# Redesigning a minibinder against an anti-anti-sigma factor

The binder covered an exposed β-strand edge and a neighbouring helix on its target, an anti-anti-sigma factor from Streptosporangiales. This 68-residue minibinder paired its first strand with that edge and laid its second helix against the target's helix. All structures and binding outcomes here were computed, not measured.

Target sequence: MTPTAPADPAGSSAARDFSLRIRDRGEVLLIELGGPLSGAPVEILRMYLVRTLATLAVPALVVDLSGLTGLDAAGLEVLRSATRDARAAGGRLVVTGGLPLLDAADTAGLDLLPTIEAGLAALDPPGTP

Starting binder: SNSDEDKPKQTIIIPLKAIALYKKYGNPDKLSKKDKKMLLDQLKIGKDIEEFFKEKYAEEYELTIIYQ

Backbone model:
């Protein structure tokens, strides 16, 4: 009998589980995603981004995809729409960690950097007075 | 009612500086205006998501929002 510890990851981390975690990094809001971004998760992300952007005067967001296991066209469009919305508000939304899931054509309309650290540096560079 | 369906879990984790500071100091008066605004904004957003989710997805998915 396997200890249930392995079953915990399988049961609680089932292939369909989705997570969204925010981290307030001073002037930048970091949003880390995990699991599949399709179906209900897409709508959760859309609502979160639309409403969060509405609360920020000059948005600076990093959305990290390194924990995603899947991404469909609707999820991609949410990211593109939020990228446009952040820019329209005079800010910037950077997507990080998504290259394994993104074809070259998928990158259109996204503002990509390879890592969370690069995104944070781009939005809140060191040496700012 | 009980079901084998371990419905897929949708977890939103909102670690708020305001909650951490309140736990550390035990006094909400130590929250800056910015920290209070962030707290209130994120609580409202979470409530909006819960209401939407309850109407559209609660039969197929499980939602948990953690404010910490």
């Amino acid at each position: 009998m396997t200890p249930t510890a392995p079953a915990d990851p399988a049961g609680s981390s089932a292939a369909r589980d989705f997570s969204l975690r925010i981290r307030d990094r001073g002037e930048v809001l970091l949003i880390e995603l995990g699991g599949p971004l399709s179906g209900a998760p897409v709508e959760i992300l859309r609502m979160y981004l639309v409403r969060t952007l509405a609360t920020l005067a000059v948005p600076a967001l990093v959305v990290d995809l390194s924990g995603l296991t899947g991404l469909d066209a609707a999820g991609l469009e949410v990211l593109r729409s939020a990228t446009r919305d952040a820019r329209a508000a005079g800010g910037r939304l950077v997507v990080t960690g998504g290259l394994p899931l993104l074809d070259a054509a998928d990158t259109a309309g996204l503002d990509l950097l390879p890592t969370i650290e690069a995104g944070l540096a781009a939005l809140d560079p060191p040496g700012t007075p | 009612s009980n079901s084998d369906e371990d419905k897929p879990k949708q977890t939103i984790i909102i670690p708020l500086k305001a909650i951490a500071l309140y736990k550390k100091y035990g006094n909400p008066d130590k929250l800056s205006k910015k920290d209070k605004k962030m707290l209130l904004d994120q609580l409202k957003i979470g409530k909006d998501i819960e209401e939407f989710f309850k109407e559209k997805y609660a039969e197929e998915y499980e939602l948990t929002i953690i404010y910490q």

Each candidate was made from the incumbent, the best design so far, and its mutations were carried forward only if it took that place. Residues belong to the binder unless labelled as the target's.

## Candidate 1

The predicted effect on affinity of Asp48 to Glu, Phe52 to Met and Tyr61 to Phe was negligible. Glu48 preserved the salt bridge to target Arg51, Met52 still covered target Glu43 and Met47, and Phe61 stayed against target Ala40. Each replacement apparently retained enough of the original chemistry.

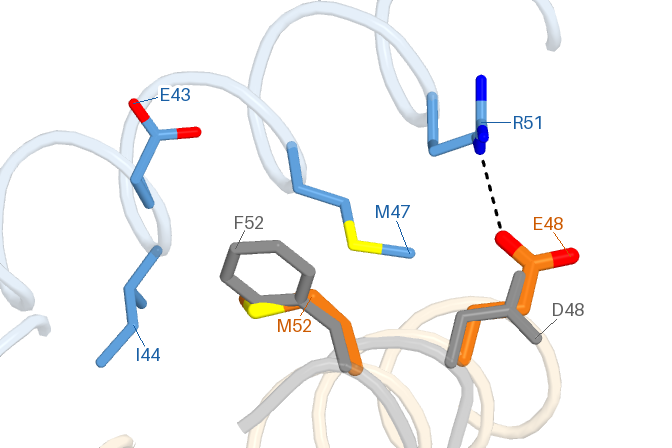
Phe52 to Met and Asp48 to Glu, with old side chains gray, new ones orange, and target Glu43, Ile44, Met47 and Arg51 blue. In every panel, a dashed line is a polar contact in that particular model; the text goes by what most predictions agree on, which may be fewer bonds.

## Candidate 2

The variant with Asp41 to Glu, Ile45 to Met and Tyr57 to Glu showed greatly reduced predicted binding. No reliable complex emerged. Previously, Asp41 had met target Thr55, Ile45 had nestled among target Tyr48, Arg51 and Thr52, and Tyr57 had covered target Ala40 and Glu43. Disrupted packing or repulsion from target Glu43 may have contributed.

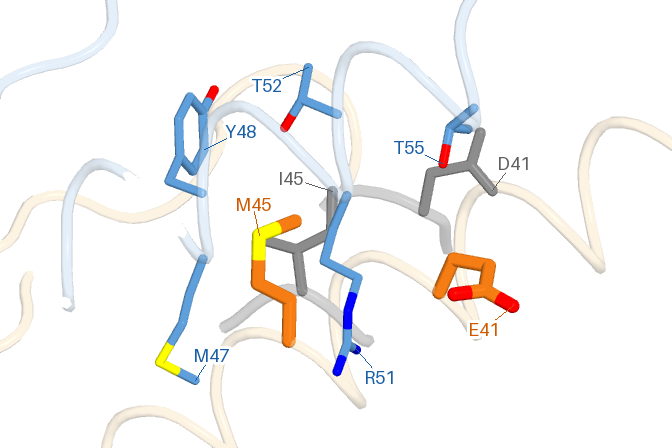
Ile45 to Met and Asp41 to Glu, with target Tyr48, Arg51, Thr52 and Thr55.

## Candidate 3

Compared with the incumbent, the binder carrying Pro8 to Phe, Asp41 to Asn and Tyr61 to Gly showed essentially no change in predicted affinity. Asn41 still touched target Thr55. Position 8 switched from target Arg16 to target Ala40, perhaps replacing the contact lost with the Tyr61 ring.

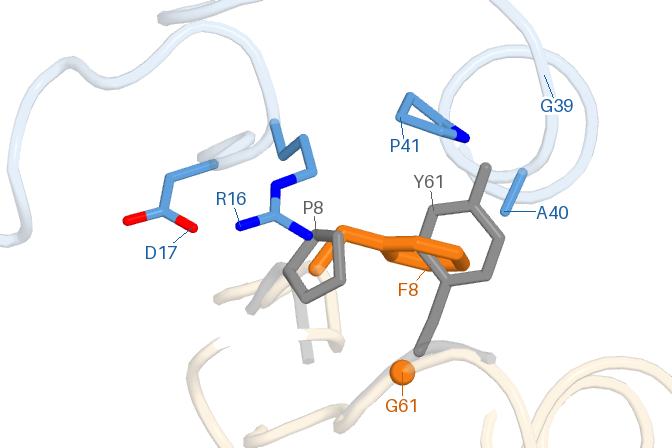
Pro8 to Phe and Tyr61 to Gly, with target Arg16 and Ala40.

## Candidate 4

Asp48 to Trp, Tyr57 to Val and Tyr61 to Arg rendered the binder far less potent in modelled binding. It could not be placed with confidence. Plausibly, it suffered from losing the acid that paired with target Arg51, the rings beside target Ala40, or both.

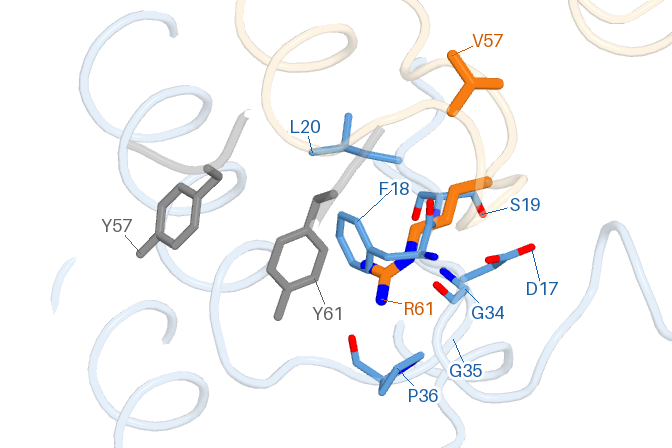
Tyr57 to Val and Tyr61 to Arg, overlaid on the earlier pose, with target Asp17 through Leu20.

## Candidate 5

With Pro15 to Glu, Asp35 to Asn and Gly46 to Met, the predicted grip on the target tightened, and this candidate became the incumbent. Pro15 had simply rested against target Ile22. In a shifted pose, Glu15 formed backbone hydrogen bonds with target Leu20 and Ile22, plus a salt bridge to target Arg21. Proline lacks a backbone NH, so replacing it may have helped the strands pair.

Met46 reached target Tyr48 and Asn35 grazed target Asp24, both from positions previously without steady contact. Credit could not be assigned to any one mutation.

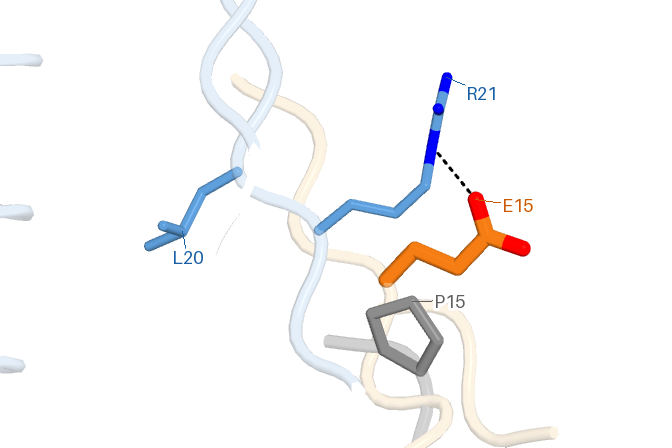
Pro15 to Glu, with target Leu20 and Arg21 and the old binder overlaid on the new pose.

## Candidate 6

Here Ile12 to Glu, Ile45 to Gln and Asp48 to Gln sharply lowered predicted binding, leaving no trustworthy pose. Ile12 had lain against target Ala40 and Pro41, and Ile45 against the middle of the target helix. Polar groups are costly to bury, which probably hurt, and neutral Gln48 could not keep the salt bridge to target Arg51.

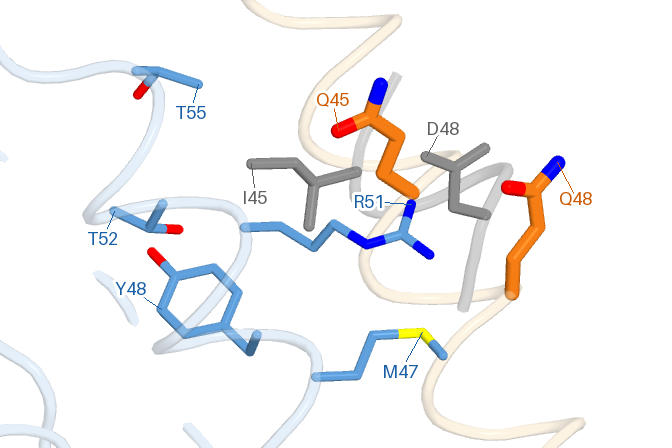
Ile45 to Gln and Asp48 to Gln, overlaid on the earlier pose, with target Tyr48, Arg51 and Thr52.

## Candidate 7

The predicted effect on affinity of Gln10 to Asn, Lys37 to Arg and Gln42 to Ser was detrimental. Asn10 and Arg37 lost hydrogen bonds to the backbone of target Arg16 and Thr55, respectively. Ser42 gave up those to target Tyr48 and Thr52. At positions 10 and 42, the shorter side chains probably lacked the reach.

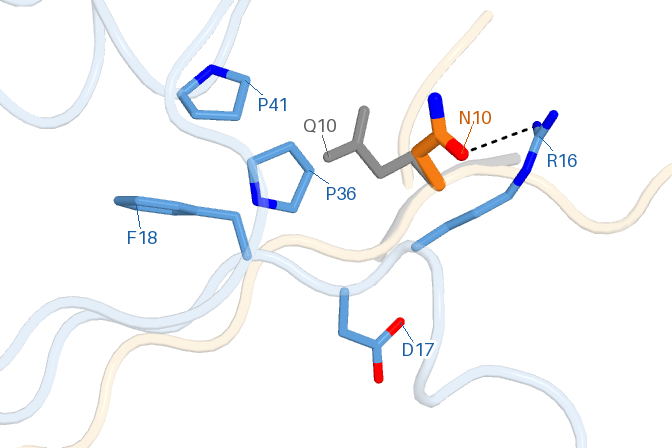
Gln10 to Asn, with target Arg16, Asp17 and Phe18.

## Candidate 8

The variant with Glu15 to Asn, Ala18 to Glu and Tyr61 to Val showed roughly unchanged predicted binding. Asn15 kept the strand pairing without the salt bridge to target Arg21, and Val61 only brushed target Ala40. A new salt bridge from Glu18 to target Arg23 may have offset these losses.

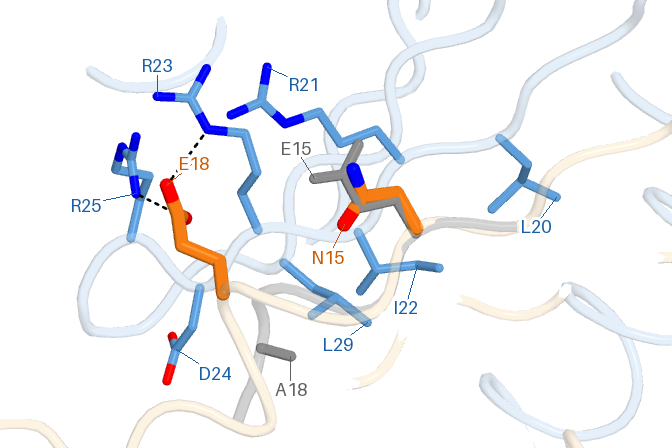
Glu15 to Asn and Ala18 to Glu, with target Arg21, Ile22 and Arg23.

## Candidate 9

Compared with the incumbent, the binder carrying Ile13 to Met, Glu15 to Leu and Asp41 to Thr showed a large loss of predicted affinity. It adopted a different pose, in which positions 13 and 15 no longer paired with the target strand, Leu15 met target Val50, and Thr41 had left target Thr55. Methionine and leucine can both form backbone hydrogen bonds, so the contacts did not explain why the pairing broke.

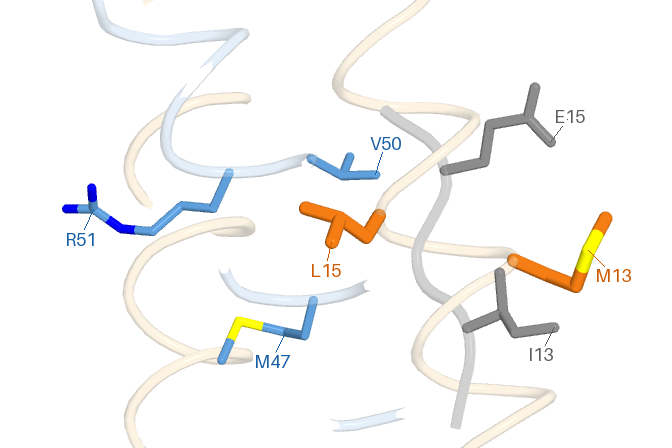
Glu15 to Leu and Ile13 to Met, with target Met47, Val50 and Arg51 and the old binder overlaid on the new pose.

## Candidate 10

Gln10 to Lys, Ile13 to Thr and Glu15 to Gln rendered the binder neither more nor less potent in modelled binding. Lys10 remained against target Arg16, while Gln15 replaced the salt bridge to target Arg21 with a hydrogen bond. Strand pairing survived, perhaps helped by threonine being β-branched like isoleucine.

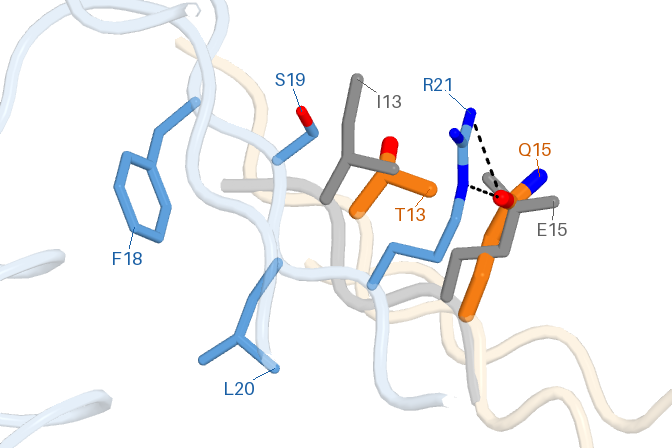
Glu15 to Gln and Ile13 to Thr, with target Phe18 through Arg21.

## Candidate 11

With Thr11 to Ile, Lys34 to Glu and Tyr61 to Val, the predicted grip neither tightened nor loosened appreciably. Ile11 retained backbone pairing with target Phe18. The Lys34 salt bridge to target Glu27 disappeared, as did most contact at position 61, suggesting that neither was essential.

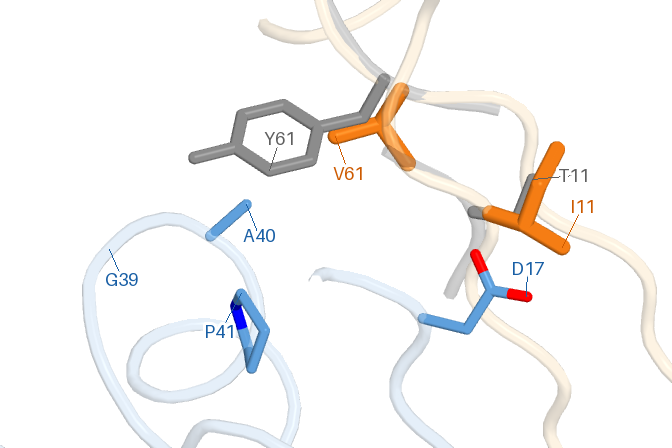
Thr11 to Ile and Tyr61 to Val, with target Asp17, Ala40 and Pro41.

## Candidate 12

Here Gln10 to Asp, Ile12 to Trp and Asp41 to Thr lowered predicted binding severely. Thr41 stayed on target Thr55, but the strand slipped out of register: position 12 moved from target Ala40 and Pro41 to target Ile22, Asp24 and Leu29, and position 10 left target Arg16. Tryptophan may have been too bulky for the original site.

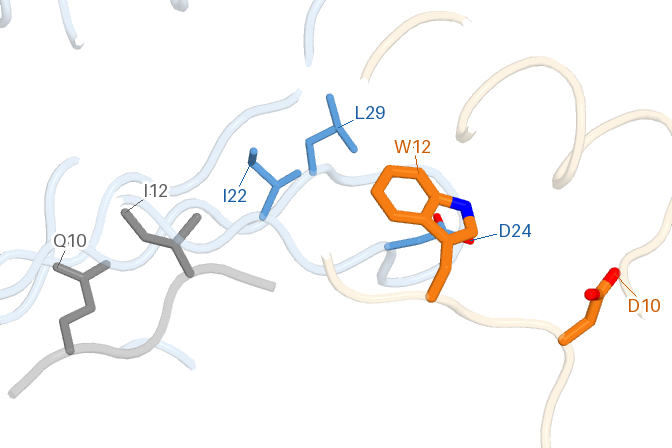
Ile12 to Trp and Gln10 to Asp, with target Ile22, Asp24 and Leu29 and the old binder overlaid on the new pose.

## Candidate 13

The predicted effect on affinity of Ser3 to Asn, Gln10 to Ile and Leu43 to Met was beneficial, making this candidate the incumbent. Gln10 had hydrogen-bonded to the backbone of target Arg16, whereas Ile10 settled against a nonpolar patch formed by target Phe18, Ala40 and Pro41. The pose shifted, and Lys9 regained backbone pairing with target Phe18.

Positions 3 and 43 had no persistent target contact before or after. Hydrophobic packing was therefore a plausible explanation, although no candidate isolated it.

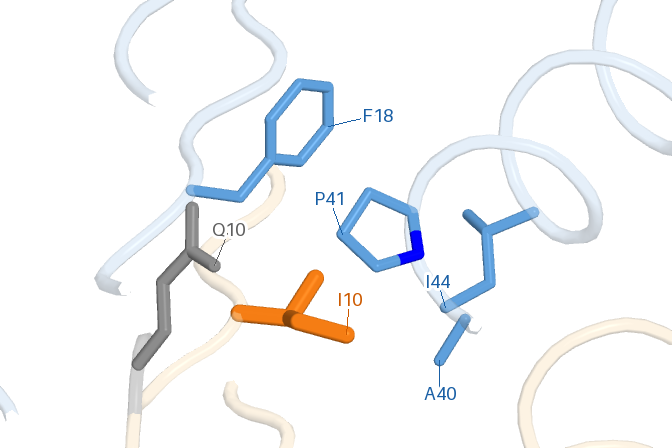
Gln10 to Ile, with target Phe18, Ala40 and Pro41 and the old binder overlaid on the new pose.

## Candidate 14

The variant with Pro8 to Phe, Leu39 to Ile and Tyr61 to Gly showed about the same predicted binding as the incumbent. Phe8 again traded target Arg16 for target Ala40, possibly compensating for the missing tyrosine. Position 39 stayed outside the interface.

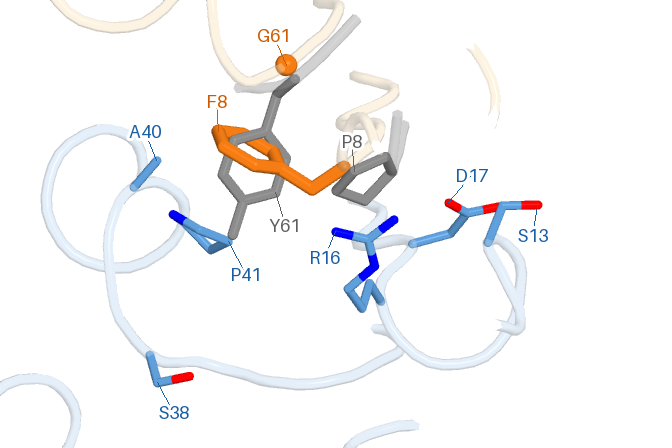
Pro8 to Phe and Tyr61 to Gly, with target Arg16, Ala40 and Pro41.

## Candidate 15

Compared with the incumbent, the binder carrying Pro8 to Asp, Lys9 to Asp and Lys17 to Arg showed little change in predicted affinity. Asp8 gained a salt bridge to target Arg16, but Asp9 brought a like charge near target Asp17, so the effects may have cancelled. Arg17 kept the backbone hydrogen bond to target Asp24.

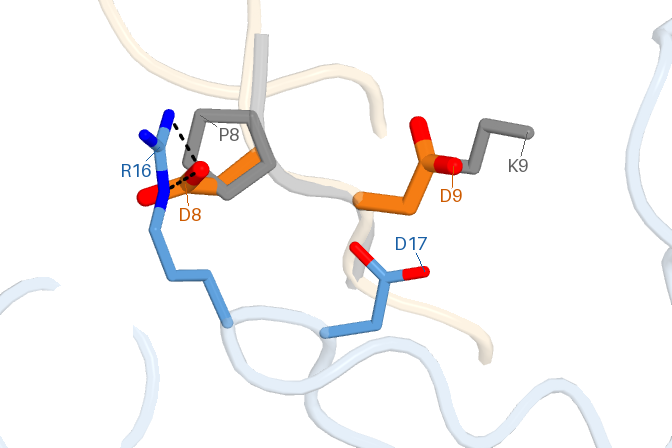
Lys9 to Asp and Pro8 to Asp, with target Arg16 and Asp17 and the old binder overlaid on the new pose.

## Candidate 16

Glu15 to Gln, Met46 to Ala and Tyr61 to Gly left the binder about equally potent in modelled binding. Gln15 lost salt bridges to target Arg21 and Arg23 but hydrogen-bonded to the former and still paired with target Ile22. Ala46 no longer reached target Tyr48, nor Gly61 target Ala40 and Pro41. Those lost interactions thus appeared dispensable.

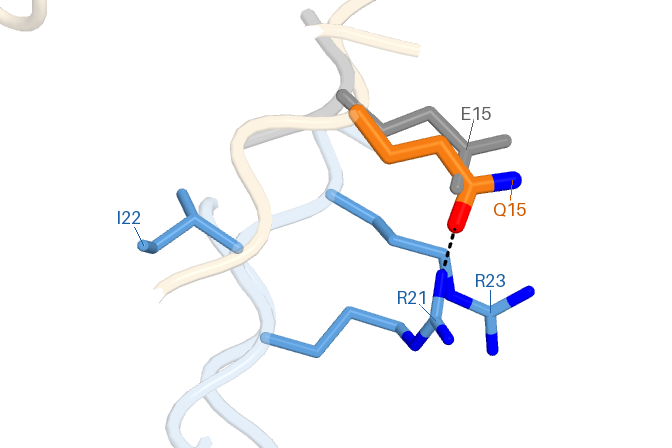
Glu15 to Gln, with target Arg21, Ile22 and Arg23.

## The resulting design

Candidate 13 was the best overall, with far better predicted binding than the start. It carried Pro15 to Glu, Asp35 to Asn and Gly46 to Met, followed by Ser3 to Asn, Gln10 to Ile and Leu43 to Met.

Final binder: SNNDEDKPKITIIIELKAIALYKKYGNPDKLSKKNKKMLLDQMKIMKDIEEFFKEKYAEEYELTIIYQ

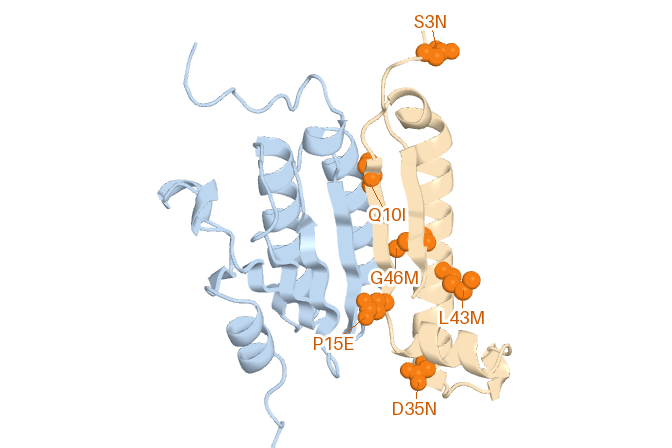
The final complex, with the target pale blue, the binder pale orange and side chains changed from the start as orange spheres.

## What this target wants

The predictions favored a binder strand, spanning positions 9 to 15, paired with target Phe18, Leu20 and Ile22. They favored isoleucine at 10 and 12, a β-branched residue at 13, and a polar residue at 15, where Glu, Gln and Asn all served.

Along the helix, they favored Gln42 for hydrogen bonding, Ile45 for packing, an acid at 48 facing target Arg51, and Tyr57. Ile49 and Phe53 supplied nonpolar contacts but were never varied, while position 52 accepted Phe or Met. Positions 8 and 61 tolerated several replacements.

Because mutations came in groups, these preferences remain inferences. With that caution, the predictions argued against charge or bulk at 12, shortening Gln42, replacing Ile45 or Tyr57, removing the acid at 48, and combinations that pulled the strand off its target partners.